The surface covered by this nanobody spanned helices, strands and loops of an N-acetyltransferase from Micrococcales, and combined an aromatic patch with charged side chains and exposed backbone. Nothing was measured; all structures and outcomes are computational predictions.

Target: MSLNCQLPWYGPIVRIEPEPVIVASTVILRPWCAQDVTALTEIYRDPVSMQYIDVPQPYDANRATEFVLRAAGSRAAGTAFHYAVTLPDADTVLGSAYLHNIATSEVASDVSFLIHPRHRGRGWATAALVALSDAALHAGFRHIYARIDPSNSASESVVARAGFSRLRVEEGEVCWSRP

Starting nanobody, numbered sequentially: AVQLQASGGGFVQPGGSLRLSCAASGFTVSYEAMGWFRQAPGKEREFVSAISVSGSKTYYADSVKGRFTISRDNSKNTVYLQMNSLRAEDTATYYCARLWHPKGIVRRYRYDVDVWGQGTQVTVSS

Initially, binder Trp100 in CDR3 lay on the aromatic patch, binder Val53 in CDR2 rested against target Asp54, Val55 and Pro56, and binder Glu32 and Asp114 formed salt bridges with target Arg70. Each trial mutated the best binder so far, the incumbent, and was judged against it.

Trial 1 introduced Trp100→Gln + Tyr111→Leu. Trp100 had packed against target Phe67, Arg70, Ala71 and His82, while Tyr111 had grazed target Asn101. The mutant's predicted binding was greatly diminished. It could not be placed reliably, possibly because polar glutamine was a poor substitute for a broad ring.

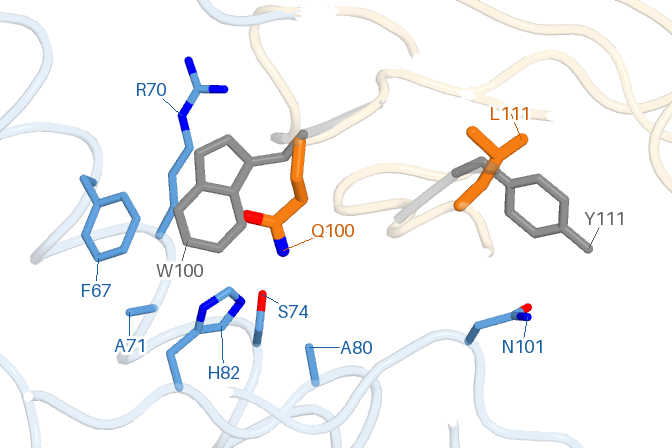
Trp100→Gln + Tyr111→Leu overlaid on the earlier pose near target Phe67, His82 and Asn101, with old side chains gray, new ones orange and target residues blue. These views use one predicted model apiece and draw its polar contacts as dashes; a bond that most other predictions lack is treated as absent in the text.

Trial 2 combined Tyr31→Phe + Leu99→Glu + Trp100→Phe. Tyr31, in CDR1, had brushed target Pro56 and Arg63, Leu99 had lacked a consistent partner, and Trp100 had covered the aromatic patch. For this variant, the predicted strength of binding grew, and it became the incumbent. In a shifted pose, Phe31 packed against both neighbours, Glu99 lightly touched target Arg70, and Phe100 kept the tryptophan's partners. Binder Tyr109 and Tyr111 settled against target Asn101. Closer nonpolar packing and an acid near the arginine may have helped, though their effects were inseparable.

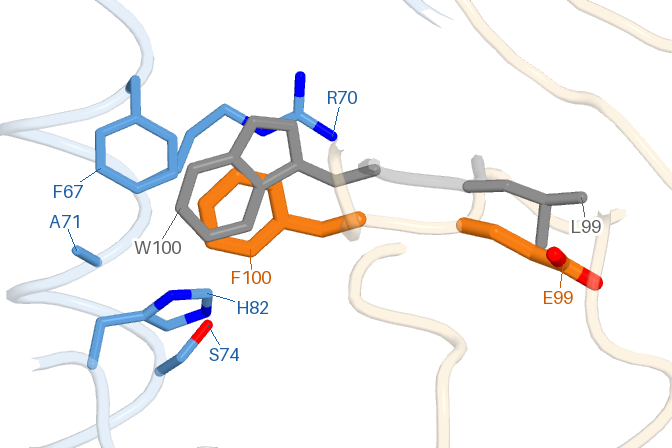
Trp100→Phe + Leu99→Glu with target Phe67, Arg70 and His82.

Trial 3 tested Ser52→Arg + Tyr111→Phe. Ser52 had skimmed target Asp54, and Tyr111 had lain along target Asn101, Ile102 and Ala103. In this variant, the binder's modelled hold was much weaker. No dependable pose emerged; crowding by arginine in CDR2 or loss of the tyrosine hydroxyl could have been responsible.

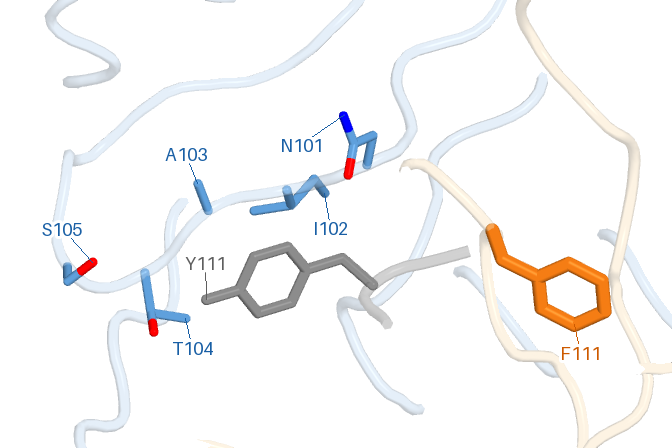
Tyr111→Phe overlaid on the earlier pose near target Asn101, Ile102 and Ala103.

Trial 4 made Phe100→Met + Gly104→Leu + Tyr109→Ala. Phe100 had occupied the aromatic patch, Gly104 had grazed target Asp54, and Tyr109 had rested on target Asn101. The mutant's computed binding was diminished. Met100 kept the same partners, but Leu104 and Ala109 made only marginal contacts, and binder Tyr111 lost its packing as the pose moved. Removing aromatic rings or a flexible glycine may have unsettled CDR3.

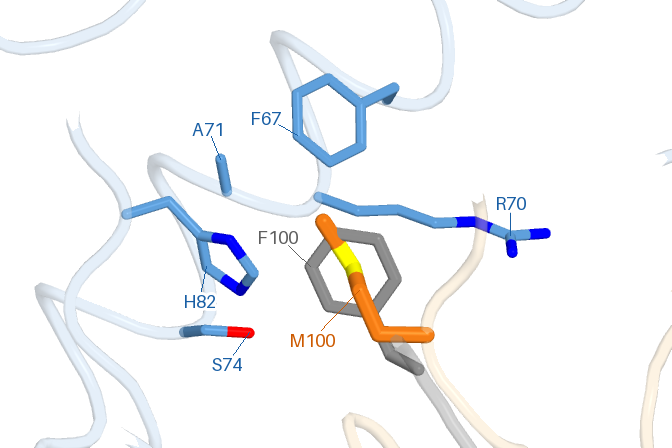
Phe100→Met with target Phe67, Arg70 and His82.

Trial 5 paired Ser54→Thr + Tyr111→Phe. Ser54 had brushed target Asp54, and Tyr111 had covered target Asn101 through Ala103. For this variant, the expected strength of binding shrank sharply. Neither new residue held a steady contact, and binder Val53 left target Asp54 in a shifted pose, although binder Arg107 gained a salt bridge to target Asp149. Together with trial 3, this suggested a role for the hydroxyl without isolating it.

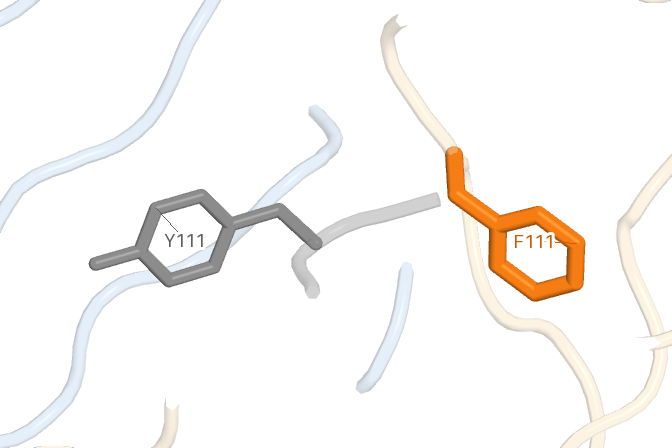
Tyr111→Phe, with the old binder overlaid on the new pose and no target residue near enough to draw.

Trial 6 introduced Arg107→Asn + Asp112→Leu. Arg107 had formed a salt bridge with target Glu173, and Asp112 had hydrogen-bonded to target His100 and the Asn101 backbone. In this variant, the binder's predicted hold was far weaker. Its placement was uncertain, perhaps because leucine's side chain could not make those hydrogen bonds.

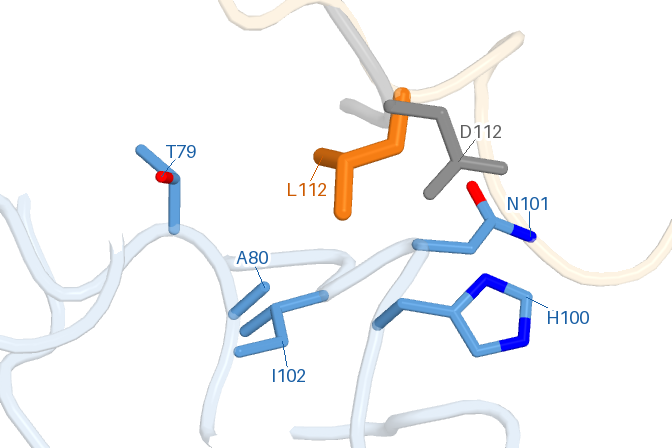
Asp112→Leu overlaid on the earlier pose near target His100 and Asn101.

Trial 7 combined Arg107→Lys + Tyr111→Arg + Asp112→Asn, replacing partners of target Glu173 and His100 through Ala103. The mutant's modelled binding was diminished. Lys107 lost the salt bridge, Arg111 retained the tyrosine's packing, and Asn112 kept only the bond to the target Asn101 backbone. The missing polar contacts plausibly contributed.

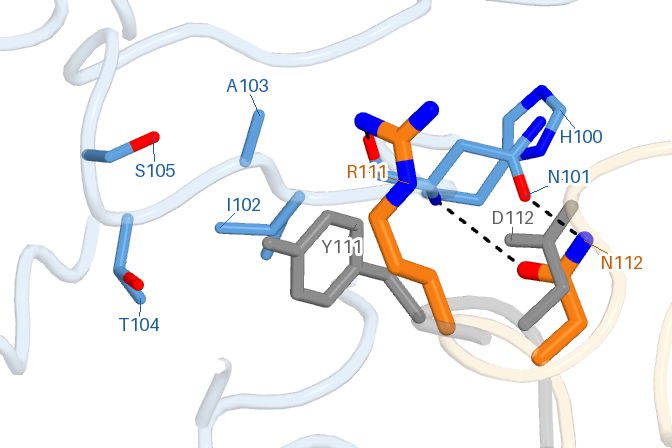
Tyr111→Arg + Asp112→Asn with target His100 through Ser105.

Trial 8 tested Pro102→Trp + Arg107→Asn. Pro102 had nestled against target Tyr44, Phe67 and Tyr98, and Arg107 had paired with target Glu173. For this variant, the computed strength of binding shrank. Trp102 additionally reached target Val55 and Tyr59, but the pose moved, the salt bridge disappeared and binder Phe31 left target Pro56. The extra packing apparently did not offset these losses.

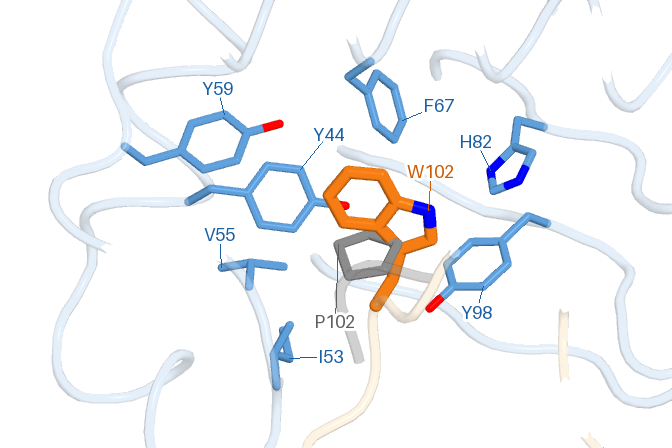
Pro102→Trp with target Tyr44, Val55, Tyr59, Phe67 and Tyr98.

Trial 9 made Glu32→Gly + Pro102→Ala + Asp112→Tyr. The old residues had engaged, respectively, target Arg70, the rings around target Phe67, and target His100 and Asn101. In this variant, the binder's expected hold was much weaker. No reliable pose resulted, possibly because acidic anchors were removed at separate sites.

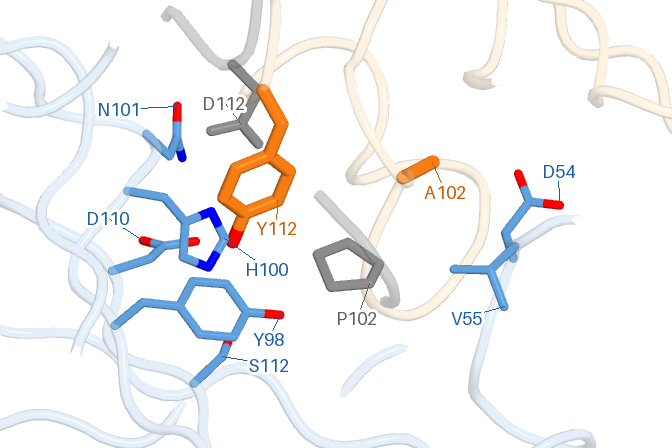
Asp112→Tyr + Pro102→Ala overlaid on the earlier pose near target Tyr98, His100 and Asn101.

Trial 10 introduced Glu32→Asp + Arg98→Glu + Lys103→Ile. Glu32 had paired with target Arg70, Arg98 had sat near that same positive charge, and Lys103 had hydrogen-bonded to the target backbone at Asp54 and Arg147. The mutant's predicted binding was greatly diminished. Its contacts could not be assigned confidently; shortening the acid and removing the lysine's amine may have outweighed any relief of repulsion.

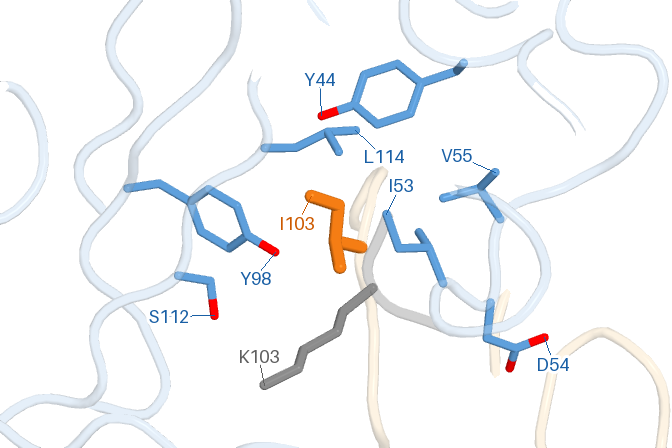
Lys103→Ile with target Ile53, Asp54 and Tyr98.

Trial 11 combined Phe100→Tyr + Tyr109→Met + Tyr111→Arg. Phe100 had covered the aromatic patch, and both tyrosines had leaned on target Asn101. For this variant, the modelled strength of binding shrank steeply. No trustworthy pose emerged. Since Arg111 had packed in trial 7, the added hydroxyl at binder position 100 or the lost ring at 109 may have contributed.

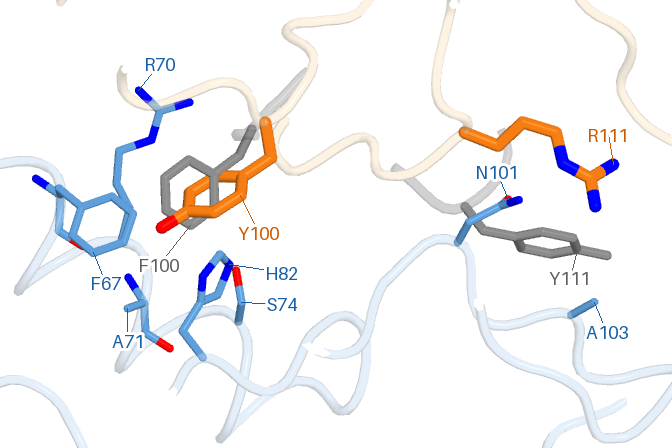
Phe100→Tyr + Tyr111→Arg overlaid on the earlier pose near target Phe67, His82 and Asn101.

Trial 12 paired Tyr111→Asn + Asp112→Arg, whose predecessors had together engaged target His100 through Ala103. In this variant, the binder's computed hold was far weaker. Its position was unresolved, conceivably because ring packing was lost beside a bulky charge reversal.

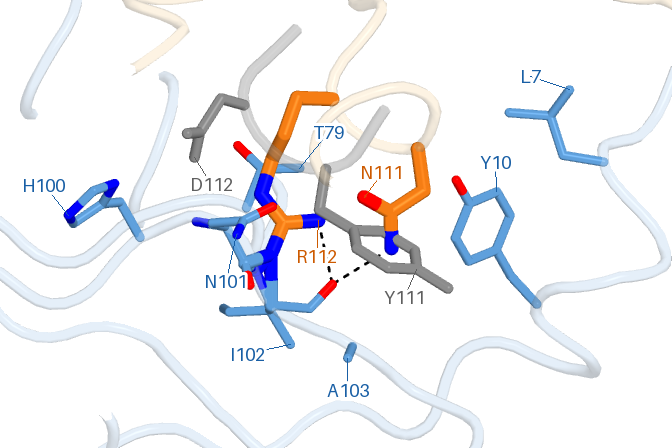
Tyr111→Asn + Asp112→Arg with target His100 through Ala103.

Trial 13 tested Ile105→Asn + Arg107→Ser. Ile105 had grazed target Tyr52 and Asp54, and Arg107 had paired with target Glu173. The mutant's predicted binding was enhanced, and it became the incumbent. Asn105 hydrogen-bonded to the target Gln51 backbone, while Ser107 only brushed target Glu171. In the shifted pose, binder His101 packed against target Tyr44 and Val55 and bonded to target Tyr59, and binder Lys103 paired with target Glu173. An amide probably suited the exposed backbone better than isoleucine, although either mutation could have driven the rearrangement.

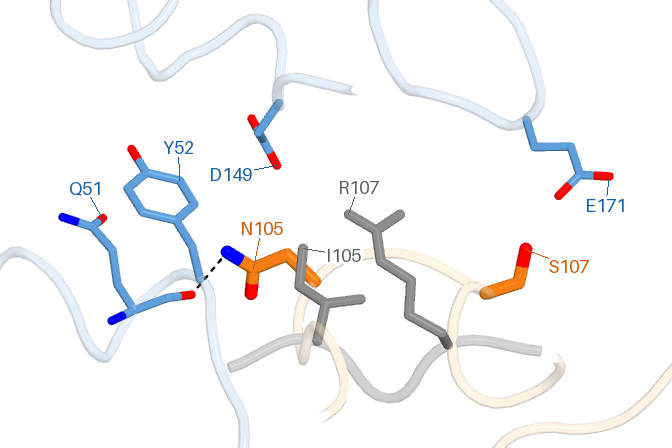
Ile105→Asn + Arg107→Ser near target Gln51, Tyr52 and Glu171, with the old binder overlaid on the new pose.

Trial 14 made Lys103→Arg + Arg110→His. Lys103 had linked target Glu173 and the Arg147 backbone, whereas Arg110 had no regular partner. For this variant, the expected strength of binding shrank. Arg103 merely skimmed target Ile53 and Tyr98, His110 remained unengaged, and binder Pro102 and Asn105 lost their bonds to the target backbone as the pose moved. Arginine's larger head group may have fitted poorly despite conserving the charge.

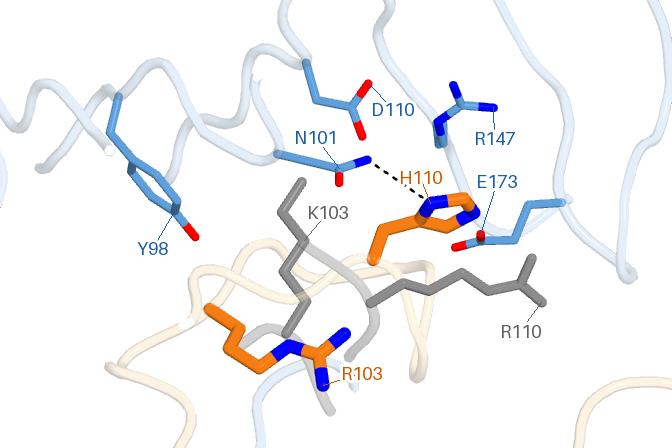
Lys103→Arg + Arg110→His near target Tyr98, Arg147 and Glu173, with the old binder overlaid on the new pose.

Trial 15 introduced Phe100→Ser + Pro102→Thr + Ser107→Asn. Phe100 had covered the aromatic patch, Pro102 had shared a backbone hydrogen bond with target Asp54, and Ser107 had grazed target Glu171. In this variant, the binder's modelled hold was much weaker. It could not be positioned reliably, perhaps because serine was too small and polar for the patch.

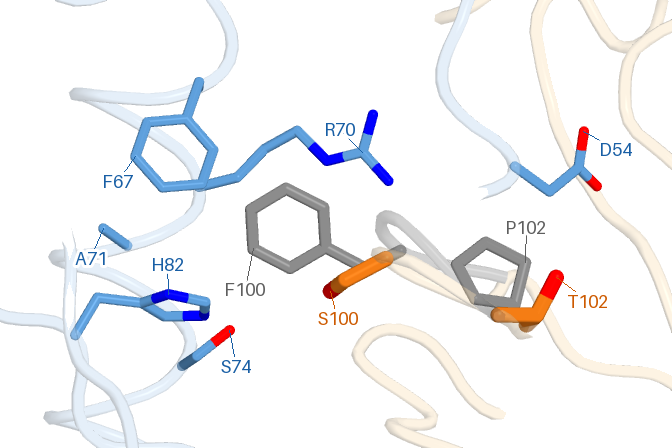
Phe100→Ser + Pro102→Thr with target Asp54, Phe67 and His82.

The best design came from trial 13 and carried Tyr31→Phe + Leu99→Glu + Trp100→Phe + Ile105→Asn + Arg107→Ser. It was predicted to bind far better than the starting nanobody, with moderate confidence in its interface.

Final nanobody: AVQLQASGGGFVQPGGSLRLSCAASGFTVSFEAMGWFRQAPGKEREFVSAISVSGSKTYYADSVKGRFTISRDNSKNTVYLQMNSLRAEDTATYYCAREFHPKGNVSRYRYDVDVWGQGTQVTVSS

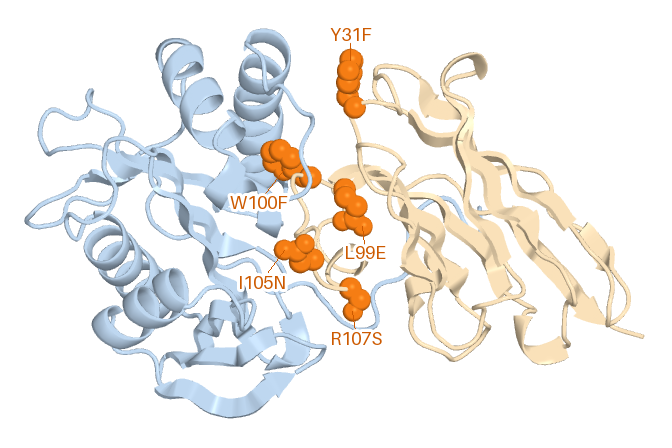
The final complex, with the target pale blue, the binder pale orange and mutated side chains as orange spheres.

Because no mutation was tested alone, individual preferences remained inferences. The predictions favored phenylalanine at binder position 100, against target Phe67, Arg70, Ala71 and His82, and at 31, against target Pro56 and Arg63, with further packing from binder Val53, His101 and Tyr111. The favored design held acids at 32 and 114 for target Arg70, aspartate at 112 for target His100, and lysine at 103 for target Glu173, while binder Pro102, Gly104 and Asn105 hydrogen-bonded along the target backbone from Gln51 to Asp54. Arginine at binder position 107 appeared dispensable. The predictions disfavored combinations that put a polar group at binder position 100, replaced binder Pro102, Lys103, Tyr111 or Asp112, or added bulk at binder Gly104.